Engineer: The site on this aspartate carbamoyltransferase regulatory subunit from Eubacteriales includes a strand edge, where polar backbone groups lie among greasy side chains and charged loops. How does a 78-residue minibinder meet that mixed chemistry?

The target is: MLKITTIKKGIVMDHIKAGTGIKIFNHLELDKVEYPVALIMNVESSKLGRKDIIKIEDNVSLDYTFLRLLSPSITINIVEDERIVDKIKPTLPEKVVNIISCRNPRCITTIEKDIPQVFNLTSKAKGVYRCDYCYETSEFCNL

The starting binder is: QAVVELELPERVSRRQQLFRFRHRGRRYLLLIGFSSPPPRPRPRVRVSVDDDLNFDFDELARAFGVEGVREIIVVVLQ

The predicted pose of the binder on its target:
Amino acid sequence: MLKITTIKKGIVMDHIKAGTGIKIFNHLELDKVEYPVALIMNVESSKLGRKDIIKIEDNVSLDYTFLRLLSPSITINIVEDERIVDKIKPTLPEKVVNIISCRNPRCITTIEKDIPQVFNLTSKAKGVYRCDYCYETSEFCNL
Amino acid sequence: QAVVELELPERVSRRQQLFRFRHRGRRYLLLIGFSSPPPRPRPRVRVSVDDDLNFDFDELARAFGVEGVREIIVVVLQ
């Protein structure tokens, strides 16, 4: 089994569903930053079968707002002196535009590309979002 | 820690090159994003990698004769 790598200082985003790490990488624009970043794809995981990992070798402030929507199982580990000193579970945003897609194949937003896909959080405790167009609801992990 | 040979270099963009390597019987793709366009591609560059697929960015930069490496992407193929 491939072990989670402990960096000296920075951020390790782990338990990213395999194939979704590139979405997070692009969302955070990590190809444009000045500090070292690694994306490791398709690694064996006892928890997920396969996972992606993002390692950032700098103590930077990142916007975690949408990360759970991009990869529901994500864990974020803050590392100092080669040790995990904090673990962050991102919160769920109240309103989301063009981050997730409606699952209803009859929704106009799935048919016409010019219509923004808008969701509002209706249950914070259950992680349930409602599509603003067709009013279908779904748990965030299914979107 | 092991030394691997980066094979089959391919230019993907102005500052990105794609390589293949083998480590512990598995095959990998390695995409390196350089801070500036590297000089001509070098076949069979040798670099260190640990069991957790960590590469030393300074070692990579020296091996390719560049000022720095901005990012890497490693894909496990098997």

Analyst: Its sixth strand pairs with target V37, L39 and M41, while a binder loop reaches target K55. All structures and binding effects here are computed, not measured. Each design is compared with the best so far, the reference.

Engineer: After binder replacements D52->I and E71->V, does binding go down?

Analyst: No, predicted binding goes up, and this becomes the reference. Loop position 52 gives up target K3 and K55, while strand position 71 moves from target F25 to V37. The pose also shifts, so neither replacement can take the credit alone.

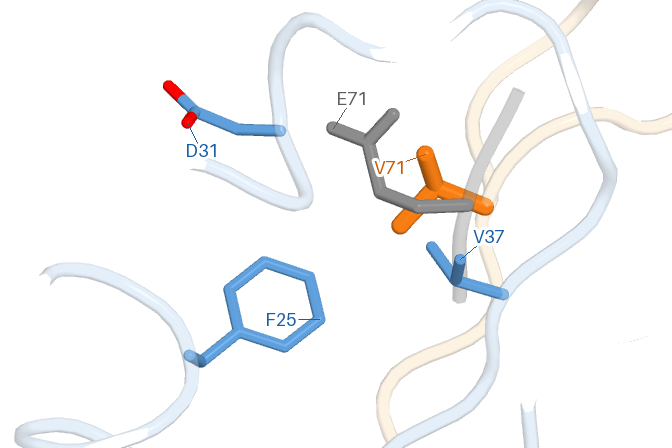
Binder E71->V, with the old side chain gray, the new one orange, and target F25, D31 and V37 blue. The close-ups each come from a single predicted structure, whose polar contacts are dashed; some don't hold up in repeat predictions, and the text doesn't count them.

Engineer: Would the design with D50->L and R70->E bind less well than the reference?

Analyst: Yes, far less well in the prediction, with no reliable placement. Binder loop residue D50 has no lasting contact, but R70 hydrogen-bonds to the backbone of target L30, D31, V33 and Y35. Glutamate cannot donate those bonds, a plausible but unisolated cause.

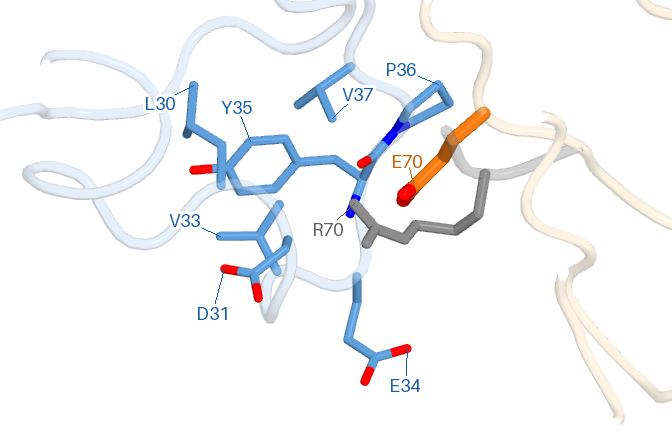
R70->E laid onto the reference pose, beside target L30 through V37.

Engineer: Would you expect L53->F with V71->A to destabilise the complex?

Analyst: Yes, it is likely greatly destabilised, and no dependable pose emerges. In the reference, binder L53 grazes target L2 and I40, and binder V71 rests against target V37. Either added bulk in the loop or lost packing on the strand could be responsible.

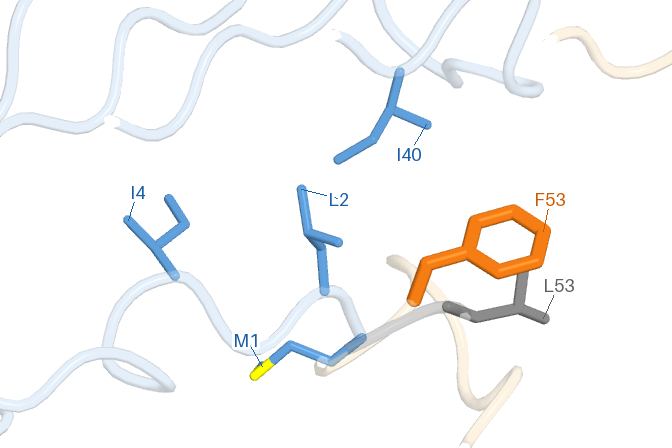
L53->F near target L2, I4 and I40.

Engineer: Does the binder bind better with V74->I and V76->P?

Analyst: No, it is predicted to bind far worse. Binder I74 keeps valine's contacts, but P76 loses the backbone hydrogen bonds to target M41 and N42. Proline lacks an amide hydrogen, so it probably breaks the strand pairing.

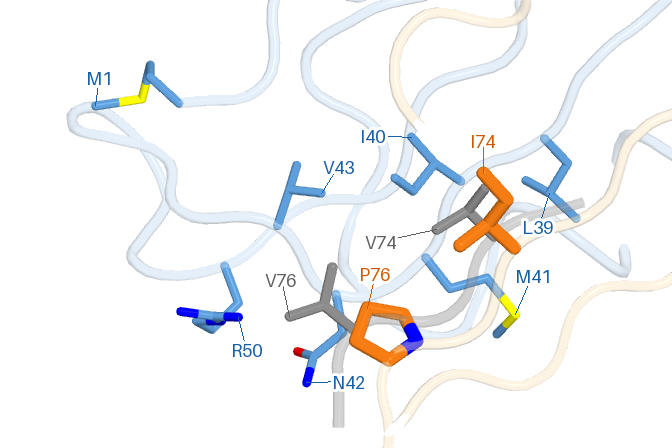
V74->I and V76->P along target L39 through V43.

Engineer: After V76->Q, does binding go down?

Analyst: No, predicted binding stays level, and the reference stands. Glutamine keeps the backbone bonds to target M41 and N42, and lies against V43 instead of I40 and N42. This suggests that the backbone matters more here than the side chain.

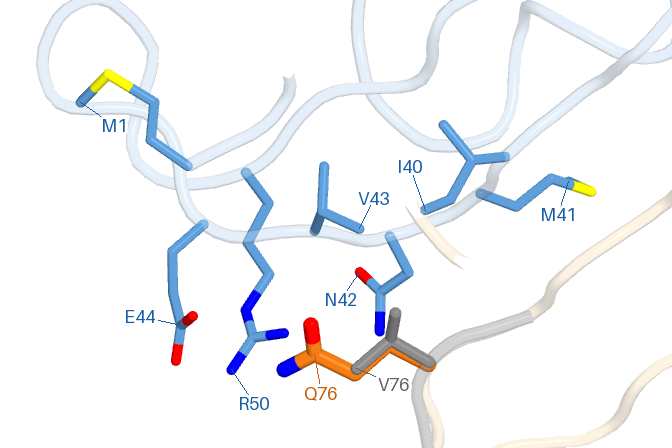
V76->Q near target M41, N42 and V43.

Engineer: Would the Q78->M design bind less well?

Analyst: No, it is expected to bind about as well, and is not kept. At the binder's last position, neither side chain makes lasting contact with the target.

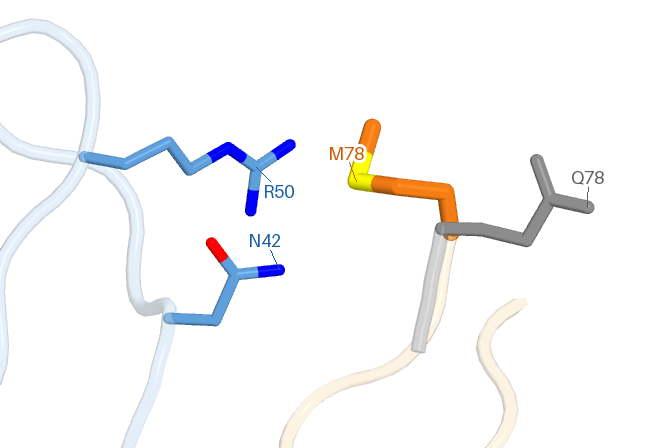
Q78->M with target N42 and R50.

Engineer: Would you expect L53->K with F57->M to destabilise the complex?

Analyst: Yes, it is likely much less stable. Binder K53 reaches target V43 and K55, but binder F55 leaves target A38. In the binder's helix, M57 keeps target P36 and E57 but loses V37. A charge among greasy groups or the missing ring might outweigh the new contacts.

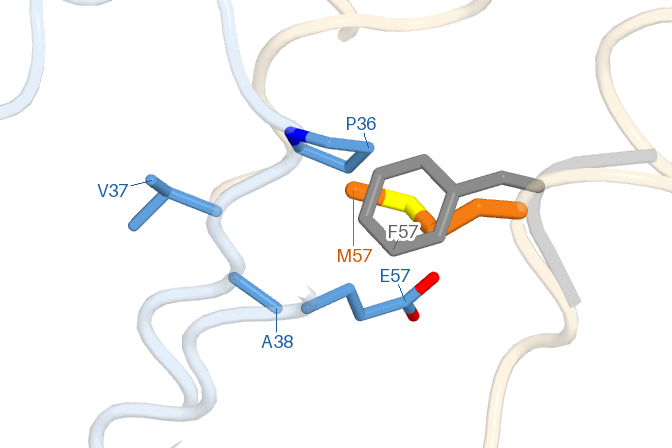
F57->M near target P36, V37 and E57.

Engineer: Is binding better with I73->Y and V74->E?

Analyst: No, computed binding is far worse. Binder Y73 adds target F25 and M41 to its L39 contact. Binder E74 keeps its backbone bonds but no longer packs against target I40. A carboxylate beside that hydrophobic residue is the likelier culprit, though tyrosine may contribute.

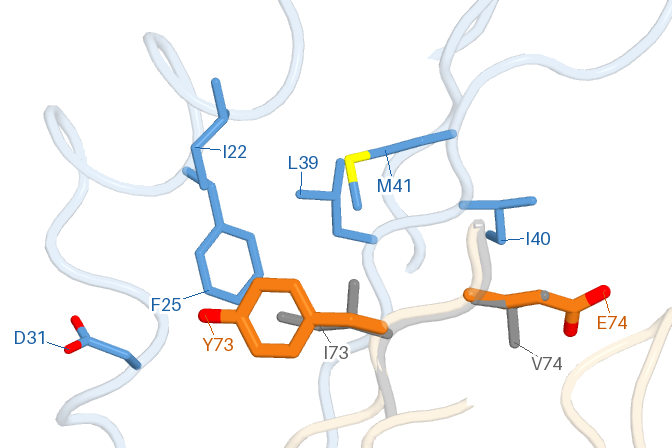
I73->Y and V74->E with target F25, L39, I40 and M41.

Engineer: After R70->F, does binding go down?

Analyst: Yes, predicted binding falls. The backbone still pairs with target V37, but all of arginine's hydrogen bonds to the target loop disappear, along with packing against V33 and E34. The loop's backbone carbonyls probably favor a donor over a plain ring.

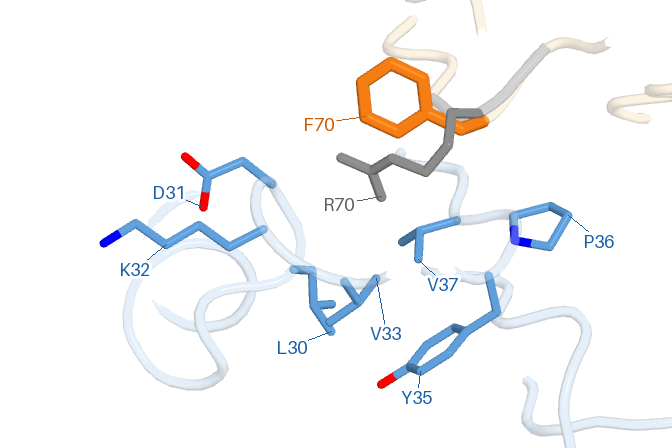
R70->F beside target L30, D31, V33, Y35 and V37.

Engineer: Would the design with L53->A and F55->Y bind less well?

Analyst: Yes, far less well, as modelled. Binder A53 touches target L2. Binder F55 sits against target A38, I40 and K55, whereas tyrosine only brushes K55. The hydroxyl may suit that patch poorly, or the loop may need leucine's support.

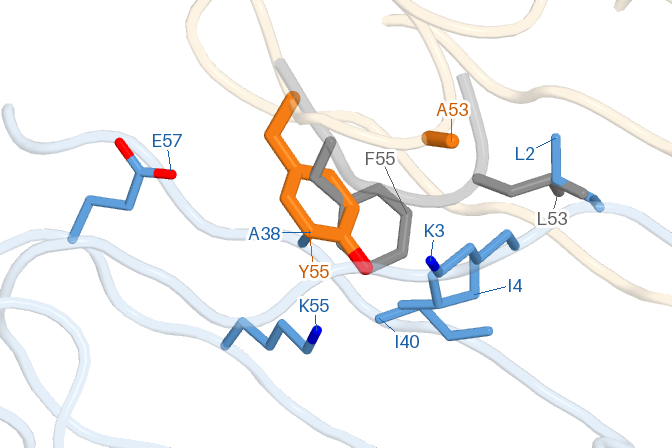
L53->A and F55->Y near target L2, A38, I40 and K55.

Engineer: Would you expect L53->Y alone to destabilise the complex?

Analyst: Yes, it is likely destabilised. Tyrosine gains packing with target I40 and I53 and a backbone bond to K55. However, binder N54 loses its bonds to target K3 and K55, and binder F55 leaves target A38. Accommodating the ring may cost the loop more than it gains.

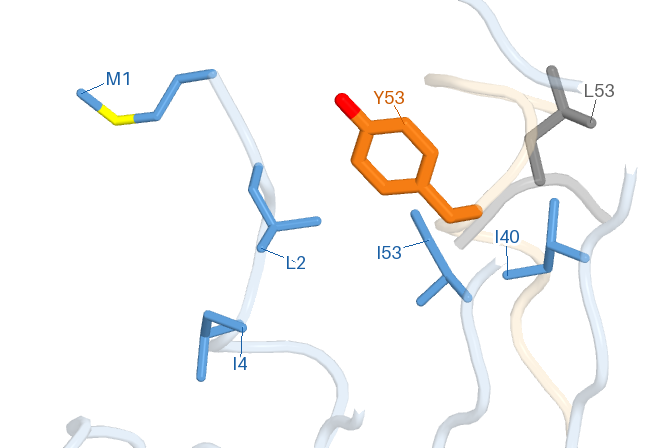
L53->Y near target L2, I40 and I53.

Engineer: Does the binder bind better with R70->N?

Analyst: No, the prediction is worse. Like phenylalanine, asparagine retains only the backbone pairing with target V37. It can donate hydrogen bonds, but presumably lacks the reach and charge to hold the target loop.

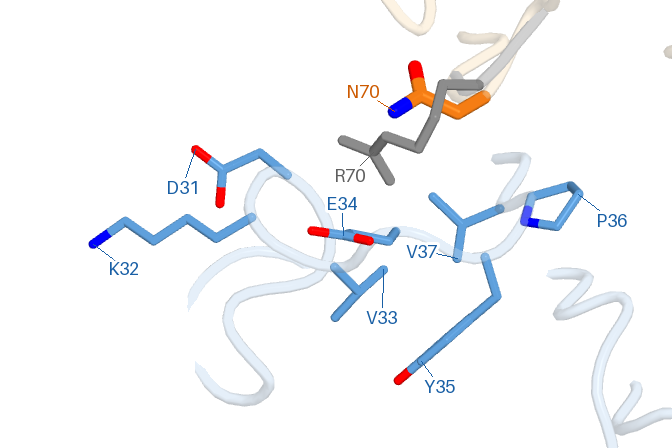
R70->N beside target D31 through V37.

Engineer: After V71->F, does binding go down?

Analyst: No, predicted binding rises, and this becomes the reference. Valine touches only target V37, while the ring also reaches F25 and D31. That broader coverage may help in this setting, even though binder N54 and R70 lose hydrogen bonds.

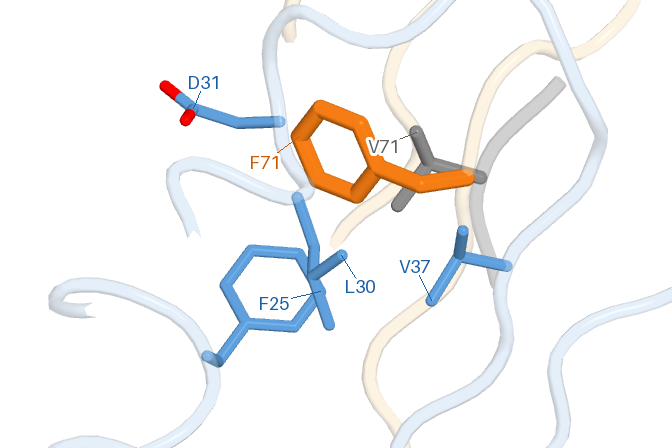
V71->F with target F25, D31 and V37.

Engineer: Would the design with R70->W and F71->Y bind less well than this reference?

Analyst: Yes, it is expected to bind less well. Binder Y71 keeps phenylalanine's contacts. Binder W70 still meets target E34 and V37 but loses arginine's bond to the V33 backbone. That points tentatively to position 70, in line with the single replacements there.

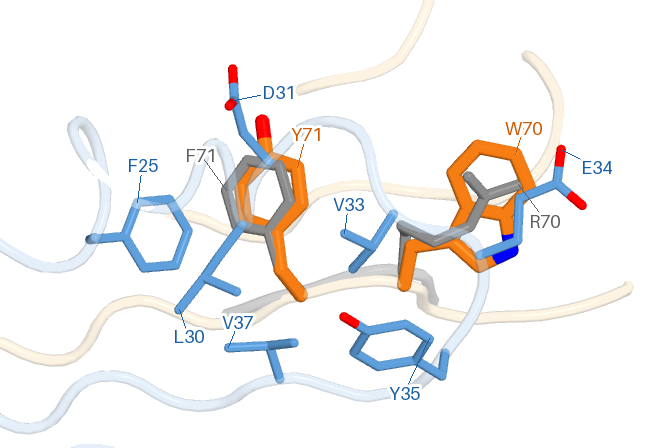
R70->W and F71->Y near target F25, V33, E34 and V37.

Engineer: Would you expect I52->D with V74->I to destabilise the complex?

Analyst: No, it is likely stabilised, and both replacements enter the reference. Where binder I52 has no lasting contact, the restored aspartate touches target T5 and makes a backbone bond to K55. Binder I74 keeps the strand pairing and packs against target I40, a contact valine lacks in the preceding reference. Binder N54 gains bonds to target T6 and K55, while binder F55 loses its packing. Either replacement could supply the gain.

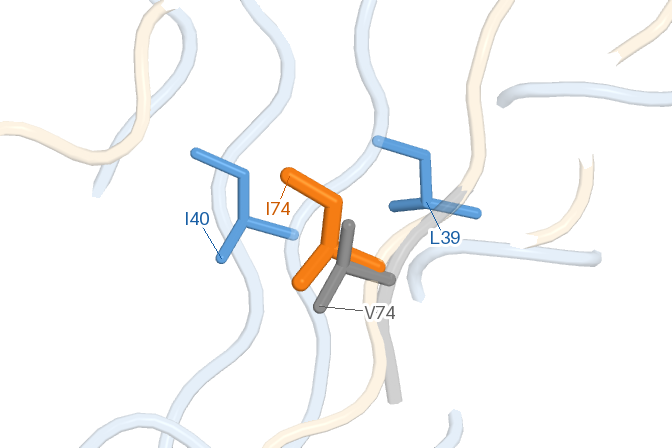
V74->I beside target L39 and I40.

Engineer: Is binding better with F71->N?

Analyst: No, predicted binding is about the same, so binder F71 stays. Asparagine keeps target V37 but gives up F25 and D31. The contacts do not explain why this costs so little; the ring's benefit may depend on its surroundings.

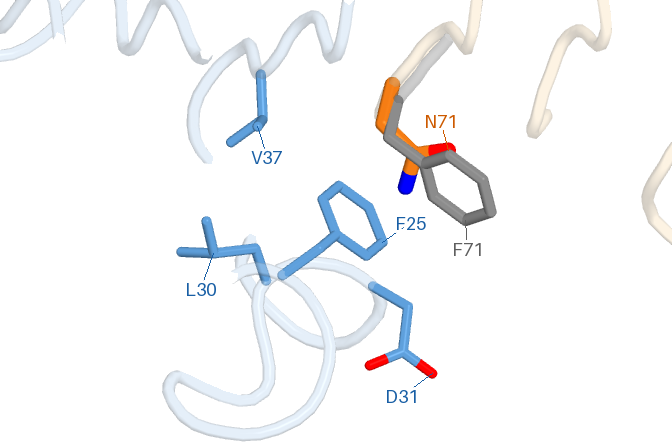
F71->N with target F25, D31 and V37.

Engineer: After I73->V, does binding go down?

Analyst: No, computed binding stays level, and the reference is unchanged. The shorter side chain loses target F25 but still covers L39 and M41, which appears sufficient.

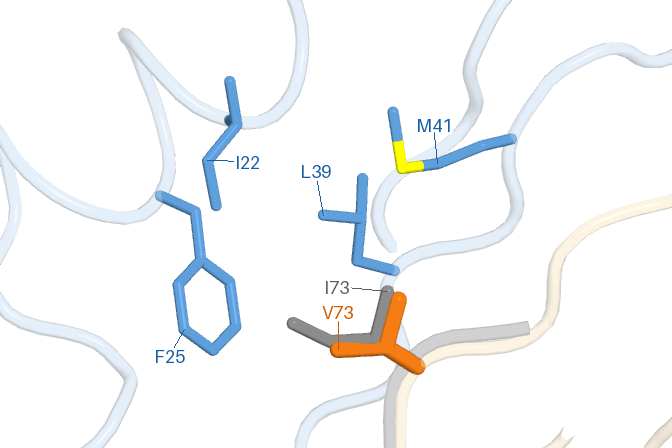
I73->V near target F25, L39 and M41.

Engineer: Which design ranks best overall?

Analyst: The one carrying E71->F and V74->I relative to the start, with binder D52 restored. It is predicted to bind far better than the starting design, through a confidently modelled interface.

Its sequence is: QAVVELELPERVSRRQQLFRFRHRGRRYLLLIGFSSPPPRPRPRVRVSVDDDLNFDFDELARAFGVEGVRFIIIVVLQ

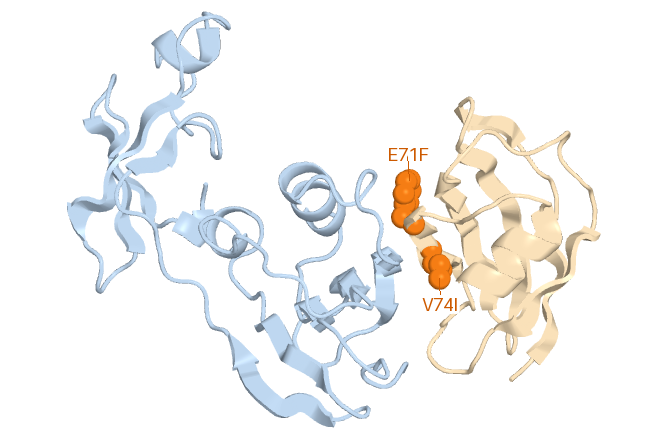
The final complex, with the target pale blue, the binder pale orange, and side chains differing from the start as orange spheres.

Engineer: What does this target want from a binder?

Analyst: The predictions favor an unbroken strand, with binder positions 72, 74 and 76 pairing along target V37 to N42. They favor branched hydrophobic side chains from 72 to 75, including isoleucine at 74 against target I40. Valine serves at 73 and glutamine at 76. Phenylalanine beats valine at 71, although asparagine does about as well in the final setting.

Beyond the strand, the favored design has polar D52 and N54 bonding to target K55, leucine at 53 against target I40, F57 on target P36, and R26 in a salt bridge with target E44. The predictions also favor arginine at binder position 70, though it is not among the final design's steady contacts. They argue against replacing binder L53 and, with less certainty because these come paired with other replacements, against proline at 76, a negative charge at 74 and tyrosine at 55.